# Fitting a helical minibinder to a cupin domain

How can a helical binder grip a surface of β-strands and loops where greasy side chains lie beside charged ones? Covering nonpolar groups is generally favorable, but any polar group that loses its water needs a new partner. The target posing this problem is a cupin domain protein from Gammaproteobacteria.

Target sequence: MLDPKLRQVVSIRKDKLEPYNRYGDPIPGMSWMPLSGELHNGEFECFILRMDPGAESKPHEHVGFEEFLVMEGELIDCDDSTYRAGDYVRFLQGSKHTSRSPDGCTLLVILRGNNRTLGEMEMDEWSTPPLVRR

Starting minibinder, 66 residues: MDEILKLLKKMLENAQEERAIVRAKRKAAKKSGDMEALKKYIQELKDLRRVIDVLSSLIRQEEAEQ

All structures and binding effects here are computed, not measured. Each variant is built from the baseline, the best design so far, and compared with it. Residues belong to the binder unless marked as the target's.

## 1. Lys10 to Leu, Glu18 to Tyr, Glu44 to Gln

The starting design has no reliable placement on the target, so its contacts are unknown. What comes of removing charges from helix 1 (Lys10, Glu18) and helix 2 (Glu44)?

The result is a predicted loss. The variant cannot be placed reliably either, so contacts offer no explanation.

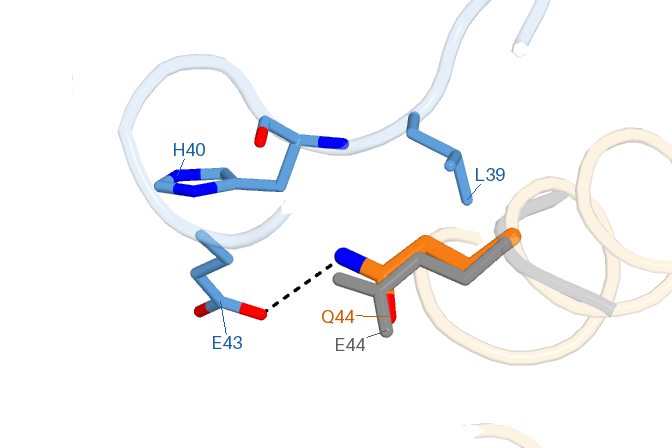
Glu44 to Gln near target Leu39, His40 and Glu43, with the old binder overlaid on the new pose (old side chain gray, new orange, target blue). Here and below, any dashes link polar atoms that lie close in one sampled model; the text goes by what most predictions agree on, which may be fewer bonds.

## 2. Glu44 to Asn, Asp47 to Glu

With contacts still unknown, what if helix 2 trades one acid for a shorter amide and lengthens another?

This is predicted to strengthen binding, and both mutations enter the baseline. Asn44 hydrogen-bonds to target Glu43 and touches target Phe44, while Glu47 hydrogen-bonds to the backbone of both. Removing a negative charge near target Glu43 may help, though neither mutation is tested alone.

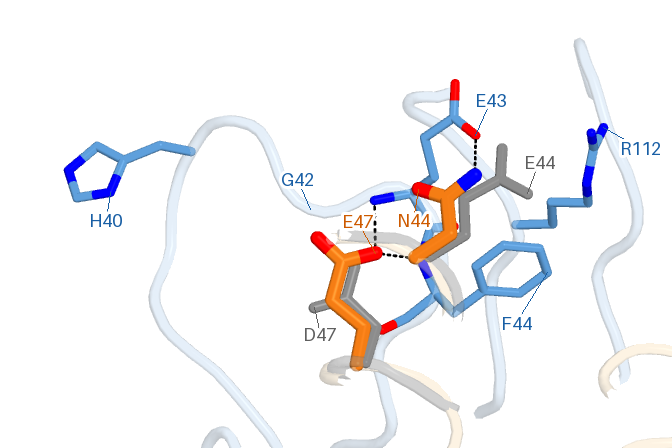
Glu44 to Asn and Asp47 to Glu beside target Gly42, Glu43 and Phe44.

## 3. Asn44 to Tyr, Glu47 to Met, Leu55 to Trp

Asn44 and Glu47 make those hydrogen bonds, and Leu55, farther along helix 2, rests on target Ile110. How do an aromatic pair and a methionine fare here?

They bring a large predicted loss and no dependable binding mode. Lost hydrogen bonds or crowding could be responsible.

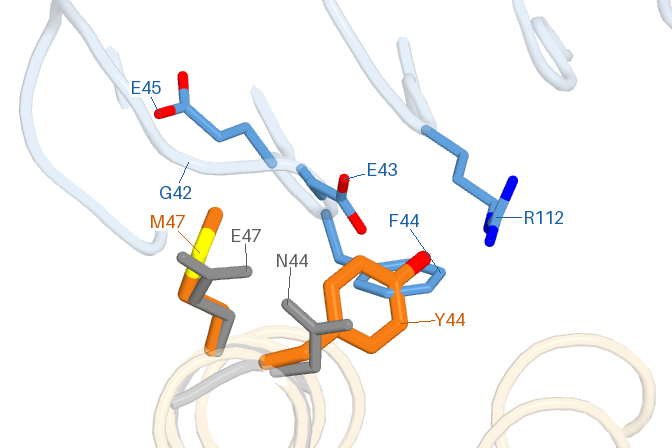
Asn44 to Tyr and Glu47 to Met, overlaid on the baseline pose near target Glu43 and Phe44.

## 4. Leu48 to Phe, Val54 to Met

On helix 2, Leu48 meets target Phe44, and Val54 meets target Leu35 and Ser36. What does enlarging both do?

It is predicted to weaken binding sharply. The placement becomes uncertain, perhaps because these sites have little spare room.

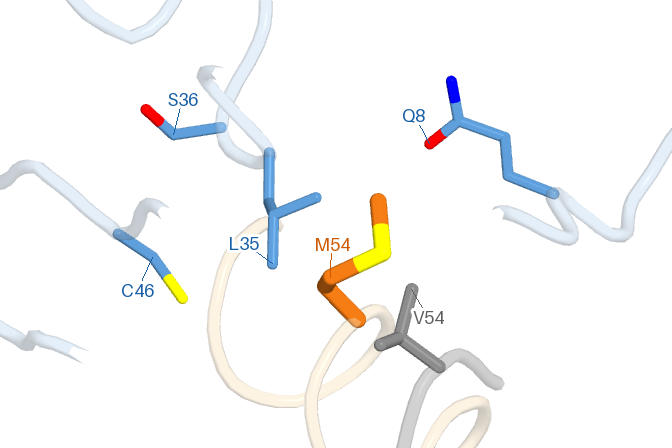
Val54 to Met beside target Leu35 and Ser36.

## 5. Glu18 to Tyr, Glu47 to Asp, Val51 to Ile

Glu18 forms a salt bridge with target Arg112, Glu47 bonds to target backbone, and Val51 sits against target Phe44, Glu45, Cys46 and Ile110. What follows from changing all three?

A large predicted loss follows, with no clear pose. Tyrosine cannot keep the salt bridge, a plausible cause that this combination does not isolate.

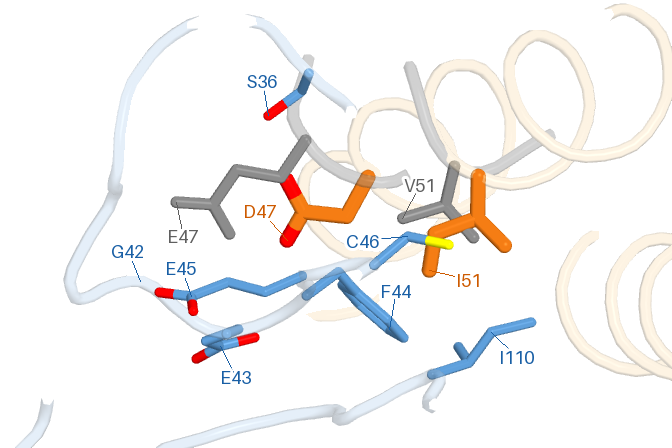
Glu47 to Asp and Val51 to Ile near target Phe44, Cys46 and Ile110.

## 6. Asn44 to Ile, Leu48 to Met, Val54 to Leu

Asn44 and Leu48 both touch target Phe44, while Val54 reaches target Leu35. What if this stretch of helix 2 is reshaped and made greasier?

Predicted binding weakens greatly, and the pose is unresolved. Isoleucine cannot reproduce asparagine's hydrogen bond to target Glu43, and altered packing may add to the cost.

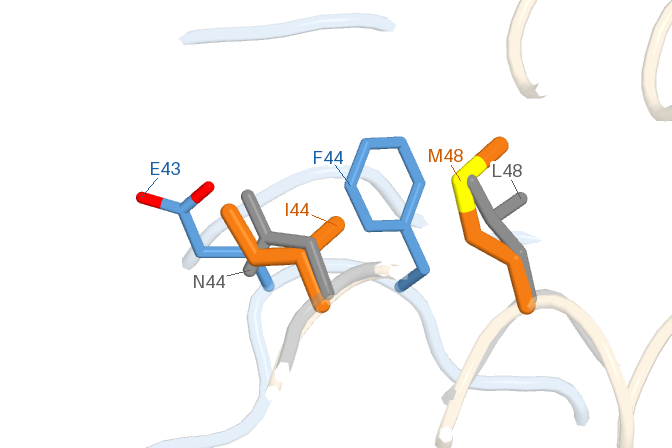
Asn44 to Ile and Leu48 to Met, overlaid on the baseline pose beside target Glu43 and Phe44.

## 7. Leu8 to Glu, Asn14 to Lys, Glu18 to Leu

Leu8 covers target Leu69, Asn14 hydrogen-bonds to target Glu67 and Tyr88, and Glu18 pairs with target Arg112. How does redistributing charge along helix 1 play out?

The predicted loss is large, leaving no trustworthy contacts. Placing an acid against leucine while withdrawing one from arginine probably mismatches the surface.

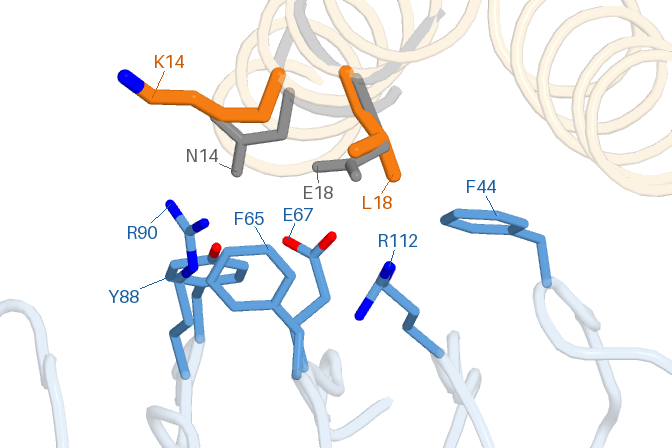
Asn14 to Lys and Glu18 to Leu, overlaid on the baseline pose near target Glu67, Tyr88 and Arg112.

## 8. Leu7 to Ile, Leu58 to Gly

Leu7 on helix 1 touches target Leu69 and Tyr88, and Leu58 on helix 2 touches target Leu108. What if one side chain is rebranched and the other removed?

The pair is predicted to weaken binding severely, with no settled placement. Glycine may be costly because it both removes packing and loosens helices.

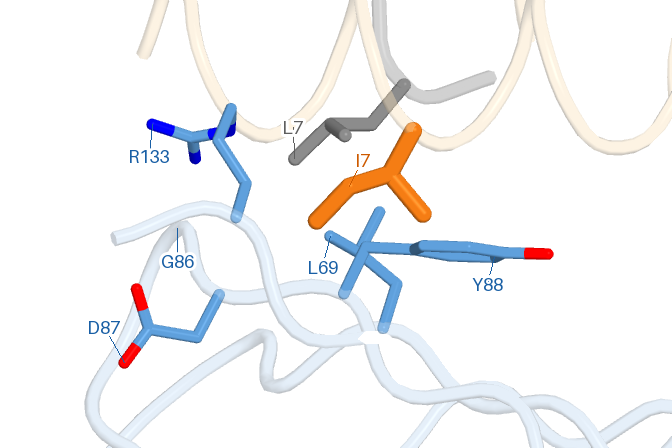
Leu7 to Ile, overlaid on the baseline pose beside target Leu69 and Tyr88.

## 9. Ile4 to Met, Lys10 to Arg, Met11 to Thr

On helix 1, Ile4 contacts target Leu69 and Lys10 contacts target Tyr88. Met11 nestles among target Glu67, Phe68, Leu69, Tyr88, Leu108 and Ile110. How do their replacements compare?

They produce a large predicted loss and an uncertain pose. Short, branched threonine probably cannot fill methionine's space, although the other mutations may contribute.

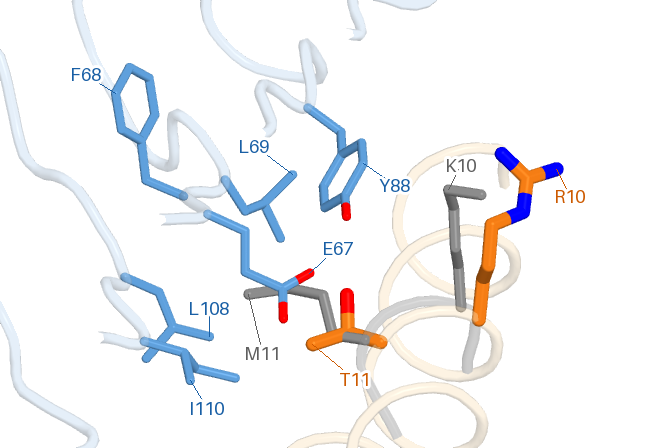
Lys10 to Arg and Met11 to Thr, overlaid on the baseline pose near target Leu69, Tyr88 and Ile110.

## 10. Lys10 to Phe, Asn14 to Ile

Lys10 leans on target Tyr88, and Asn14 hydrogen-bonds to it and to target Glu67. What if both become hydrophobic?

Predicted binding falls steeply, and no reliable pose remains. Isoleucine may leave those polar target groups covered but unpartnered.

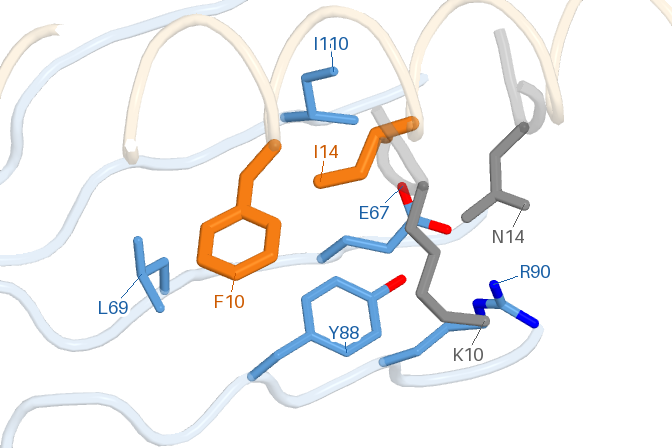
Lys10 to Phe and Asn14 to Ile beside target Glu67 and Tyr88.

## 11. Leu7 to Phe, Glu18 to Asn, Arg50 to Glu

Leu7 lies against target Leu69 and Tyr88, Glu18 pairs with target Arg112, and Arg50 on helix 2 touches target Ser36. What do an added ring and two charge changes bring?

They bring a large predicted loss. The new contacts are uncertain, but the missing salt bridge is again a suspect.

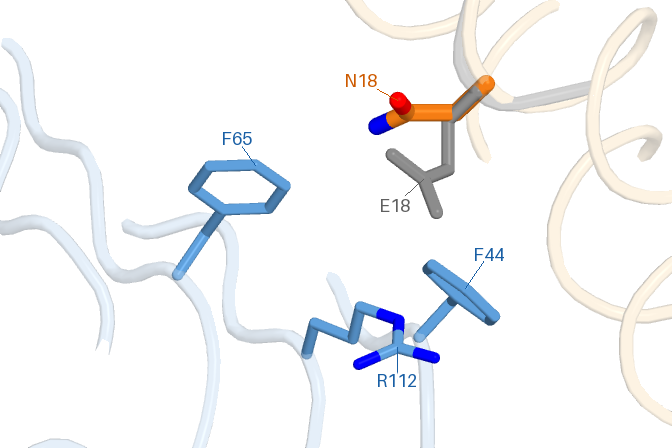
Glu18 to Asn, overlaid on the baseline pose near target Phe44, Phe65 and Arg112.

## 12. Leu7 to Arg, Arg50 to Glu, Val51 to Met

Leu7 adjoins target Tyr88, Arg50 target Ser36, and Val51 the patch around target Cys46. How does the same charge reversal fare in different company?

Predicted binding is essentially unchanged, so the baseline stays. Arg7 and Met51 keep their predecessors' partners, and Glu50 adds a hydrogen bond to the backbone of target Gly37, while Val54 loses touch with target Ser36. These positions appear tolerant, though opposing effects could cancel.

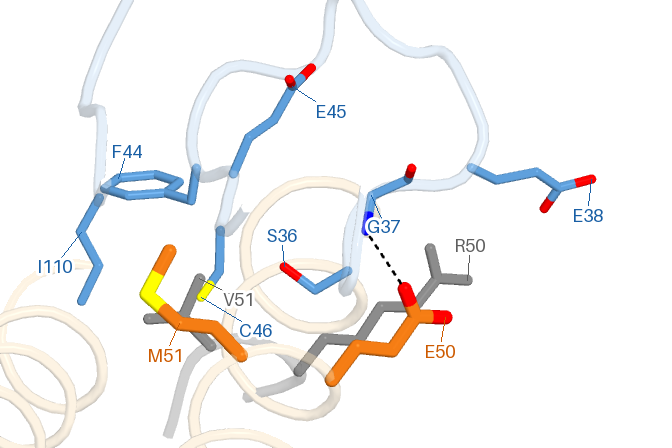
Arg50 to Glu and Val51 to Met near target Ser36, Gly37 and Cys46.

## 13. Val22 to Ala, Leu55 to Met, Leu58 to Phe

Val22 on helix 1 grazes target Phe44, while Leu55 and Leu58 meet target Ile110 and Leu108, respectively. What if all stay nonpolar but change shape?

A large loss is predicted, without a convincing pose. This suggests that fit matters here as well as hydrophobicity.

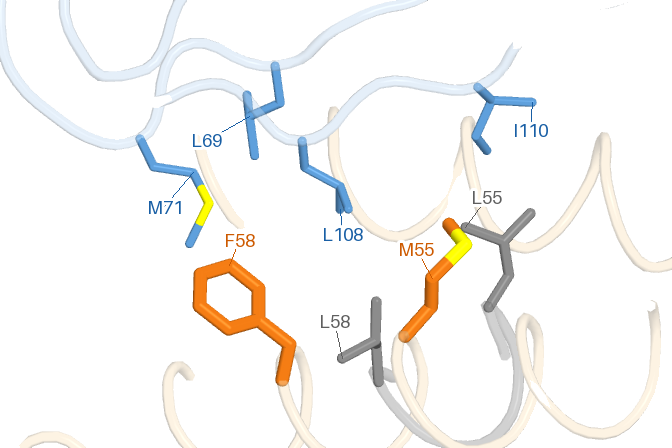
Leu55 to Met and Leu58 to Phe beside target Leu108 and Ile110.

## 14. Glu18 to Asn, Lys40 to Arg

Glu18 contacts target Phe44 and Arg112, whereas Lys40 on helix 2 only brushes target Glu43. What happens when the first loses its charge and the second stays positive?

The variant is predicted to weaken binding greatly and cannot be positioned reliably. Because the mutation at 40 is conservative and peripheral, suspicion falls mainly on losing Glu18.

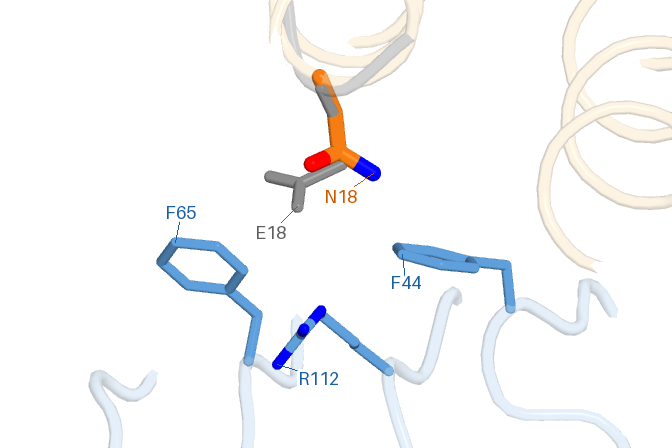
Glu18 to Asn, overlaid on the baseline pose beside target Phe44 and Arg112.

## 15. Leu7 to Asn, Glu47 to Asp, Val51 to Ile

Leu7 touches target Leu69 and Tyr88, Glu47 bonds to the backbone of target Glu43 and Phe44, and Val51 sits by target Cys46. What does a polar residue at 7 do alongside two conservative mutations?

Together they give a large predicted gain, and all three join the baseline. The binder shifts, and Asn7 hydrogen-bonds to the backbone of target Gly86 while touching target Tyr88. Asp47 only skims the surface, and Ile51 contacts target Phe44, Glu45 and Cys46. Glu3 now reaches target Gly86, as Ile4 leaves target Leu69.

Variant 5 also carries Asp47 and Ile51, so the contrast points to gaining Asn7, keeping Glu18, or both.

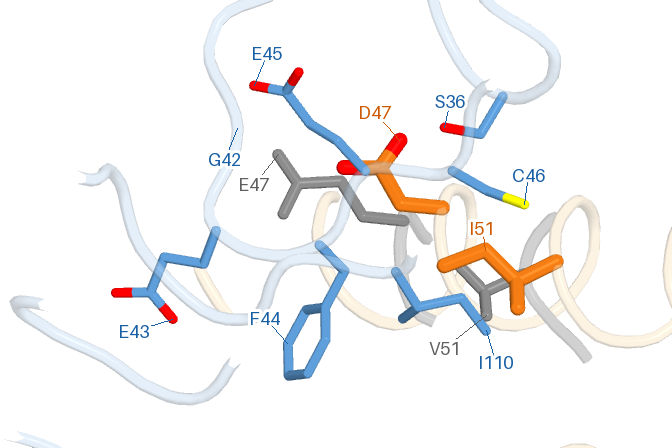
Glu47 to Asp and Val51 to Ile near target Ser36, Phe44 and Cys46.

## 16. Lys10 to Leu, Gln43 to Gly, Lys46 to Met

Lys10 now lies against the similarly charged target Arg133, while Gln43 and Lys46 on helix 2 have no consistent partners. What comes of replacing these polar side chains?

The outcome is a predicted gain, and all three mutations are kept. Leu10 rests against target Tyr88 and Arg133, Met46 meets target His40, and Gly43 lightly touches target His40 and Asn41. Asp47 also gains a hydrogen bond to the backbone of target His40. Reduced repulsion and a closer fit to this loop may both contribute. Leu10 also appears in variant 1's predicted loss, so any benefit may depend on context.

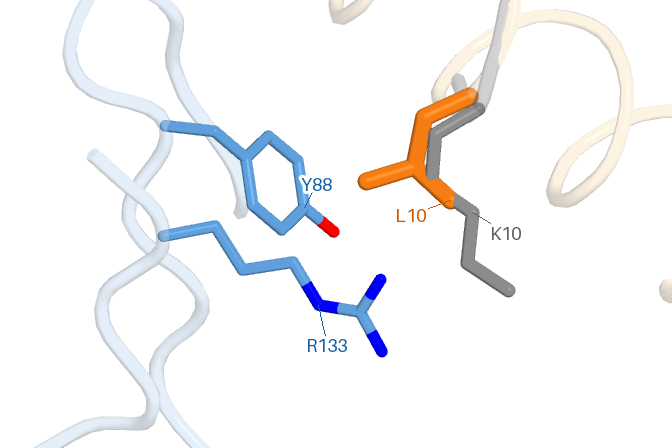
Lys10 to Leu beside target Tyr88 and Arg133.

## What the predictions favor

Variant 16 is the best design overall, with a large predicted gain over the start and a confidently modelled interface.

Final sequence: MDEILKNLKLMLENAQEERAIVRAKRKAAKKSGDMEALKKYIGNLMDLRRIIDVLSSLIRQEEAEQ

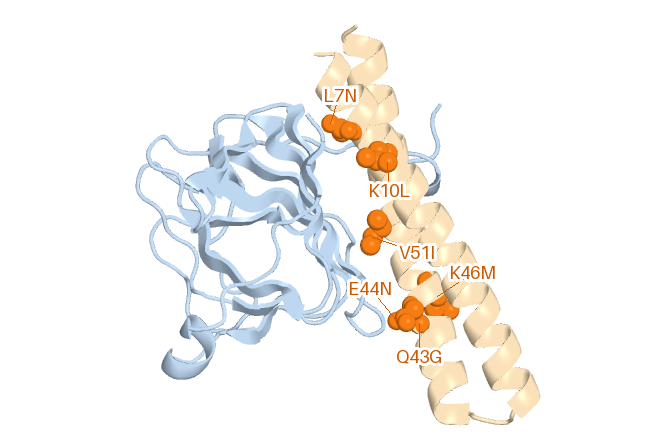
The final complex, with the target pale blue, the binder pale orange and side chains that differ from the start as orange spheres.

On helix 1, the predictions favor a long, flexible Met11 among target Leu69, Tyr88, Leu108 and Ile110, supported by nonpolar Ile4, Leu8 and Leu10. Around these belong polar side chains with specific partners: Asn7 for the backbone of target Gly86, Asn14 for target Glu67 and Tyr88, and acidic Glu18 for target Arg112.

On helix 2, they favor short hydrogen-bonding residues, Asn44 and Asp47, along the target loop from His40 to Glu43, with Met46 packed alongside. Aliphatic side chains at 48, 51, 54, 55 and 58 cover target Leu35, Phe44, Leu108 and Ile110.

Because the mutations come in groups, individual preferences remain inferences. The predictions argue against removing the acid at 18, replacing the amides at 14 and 44 with hydrophobic groups, shortening Met11 or Leu58, and adding bulk at 48, 54, 55 or 58.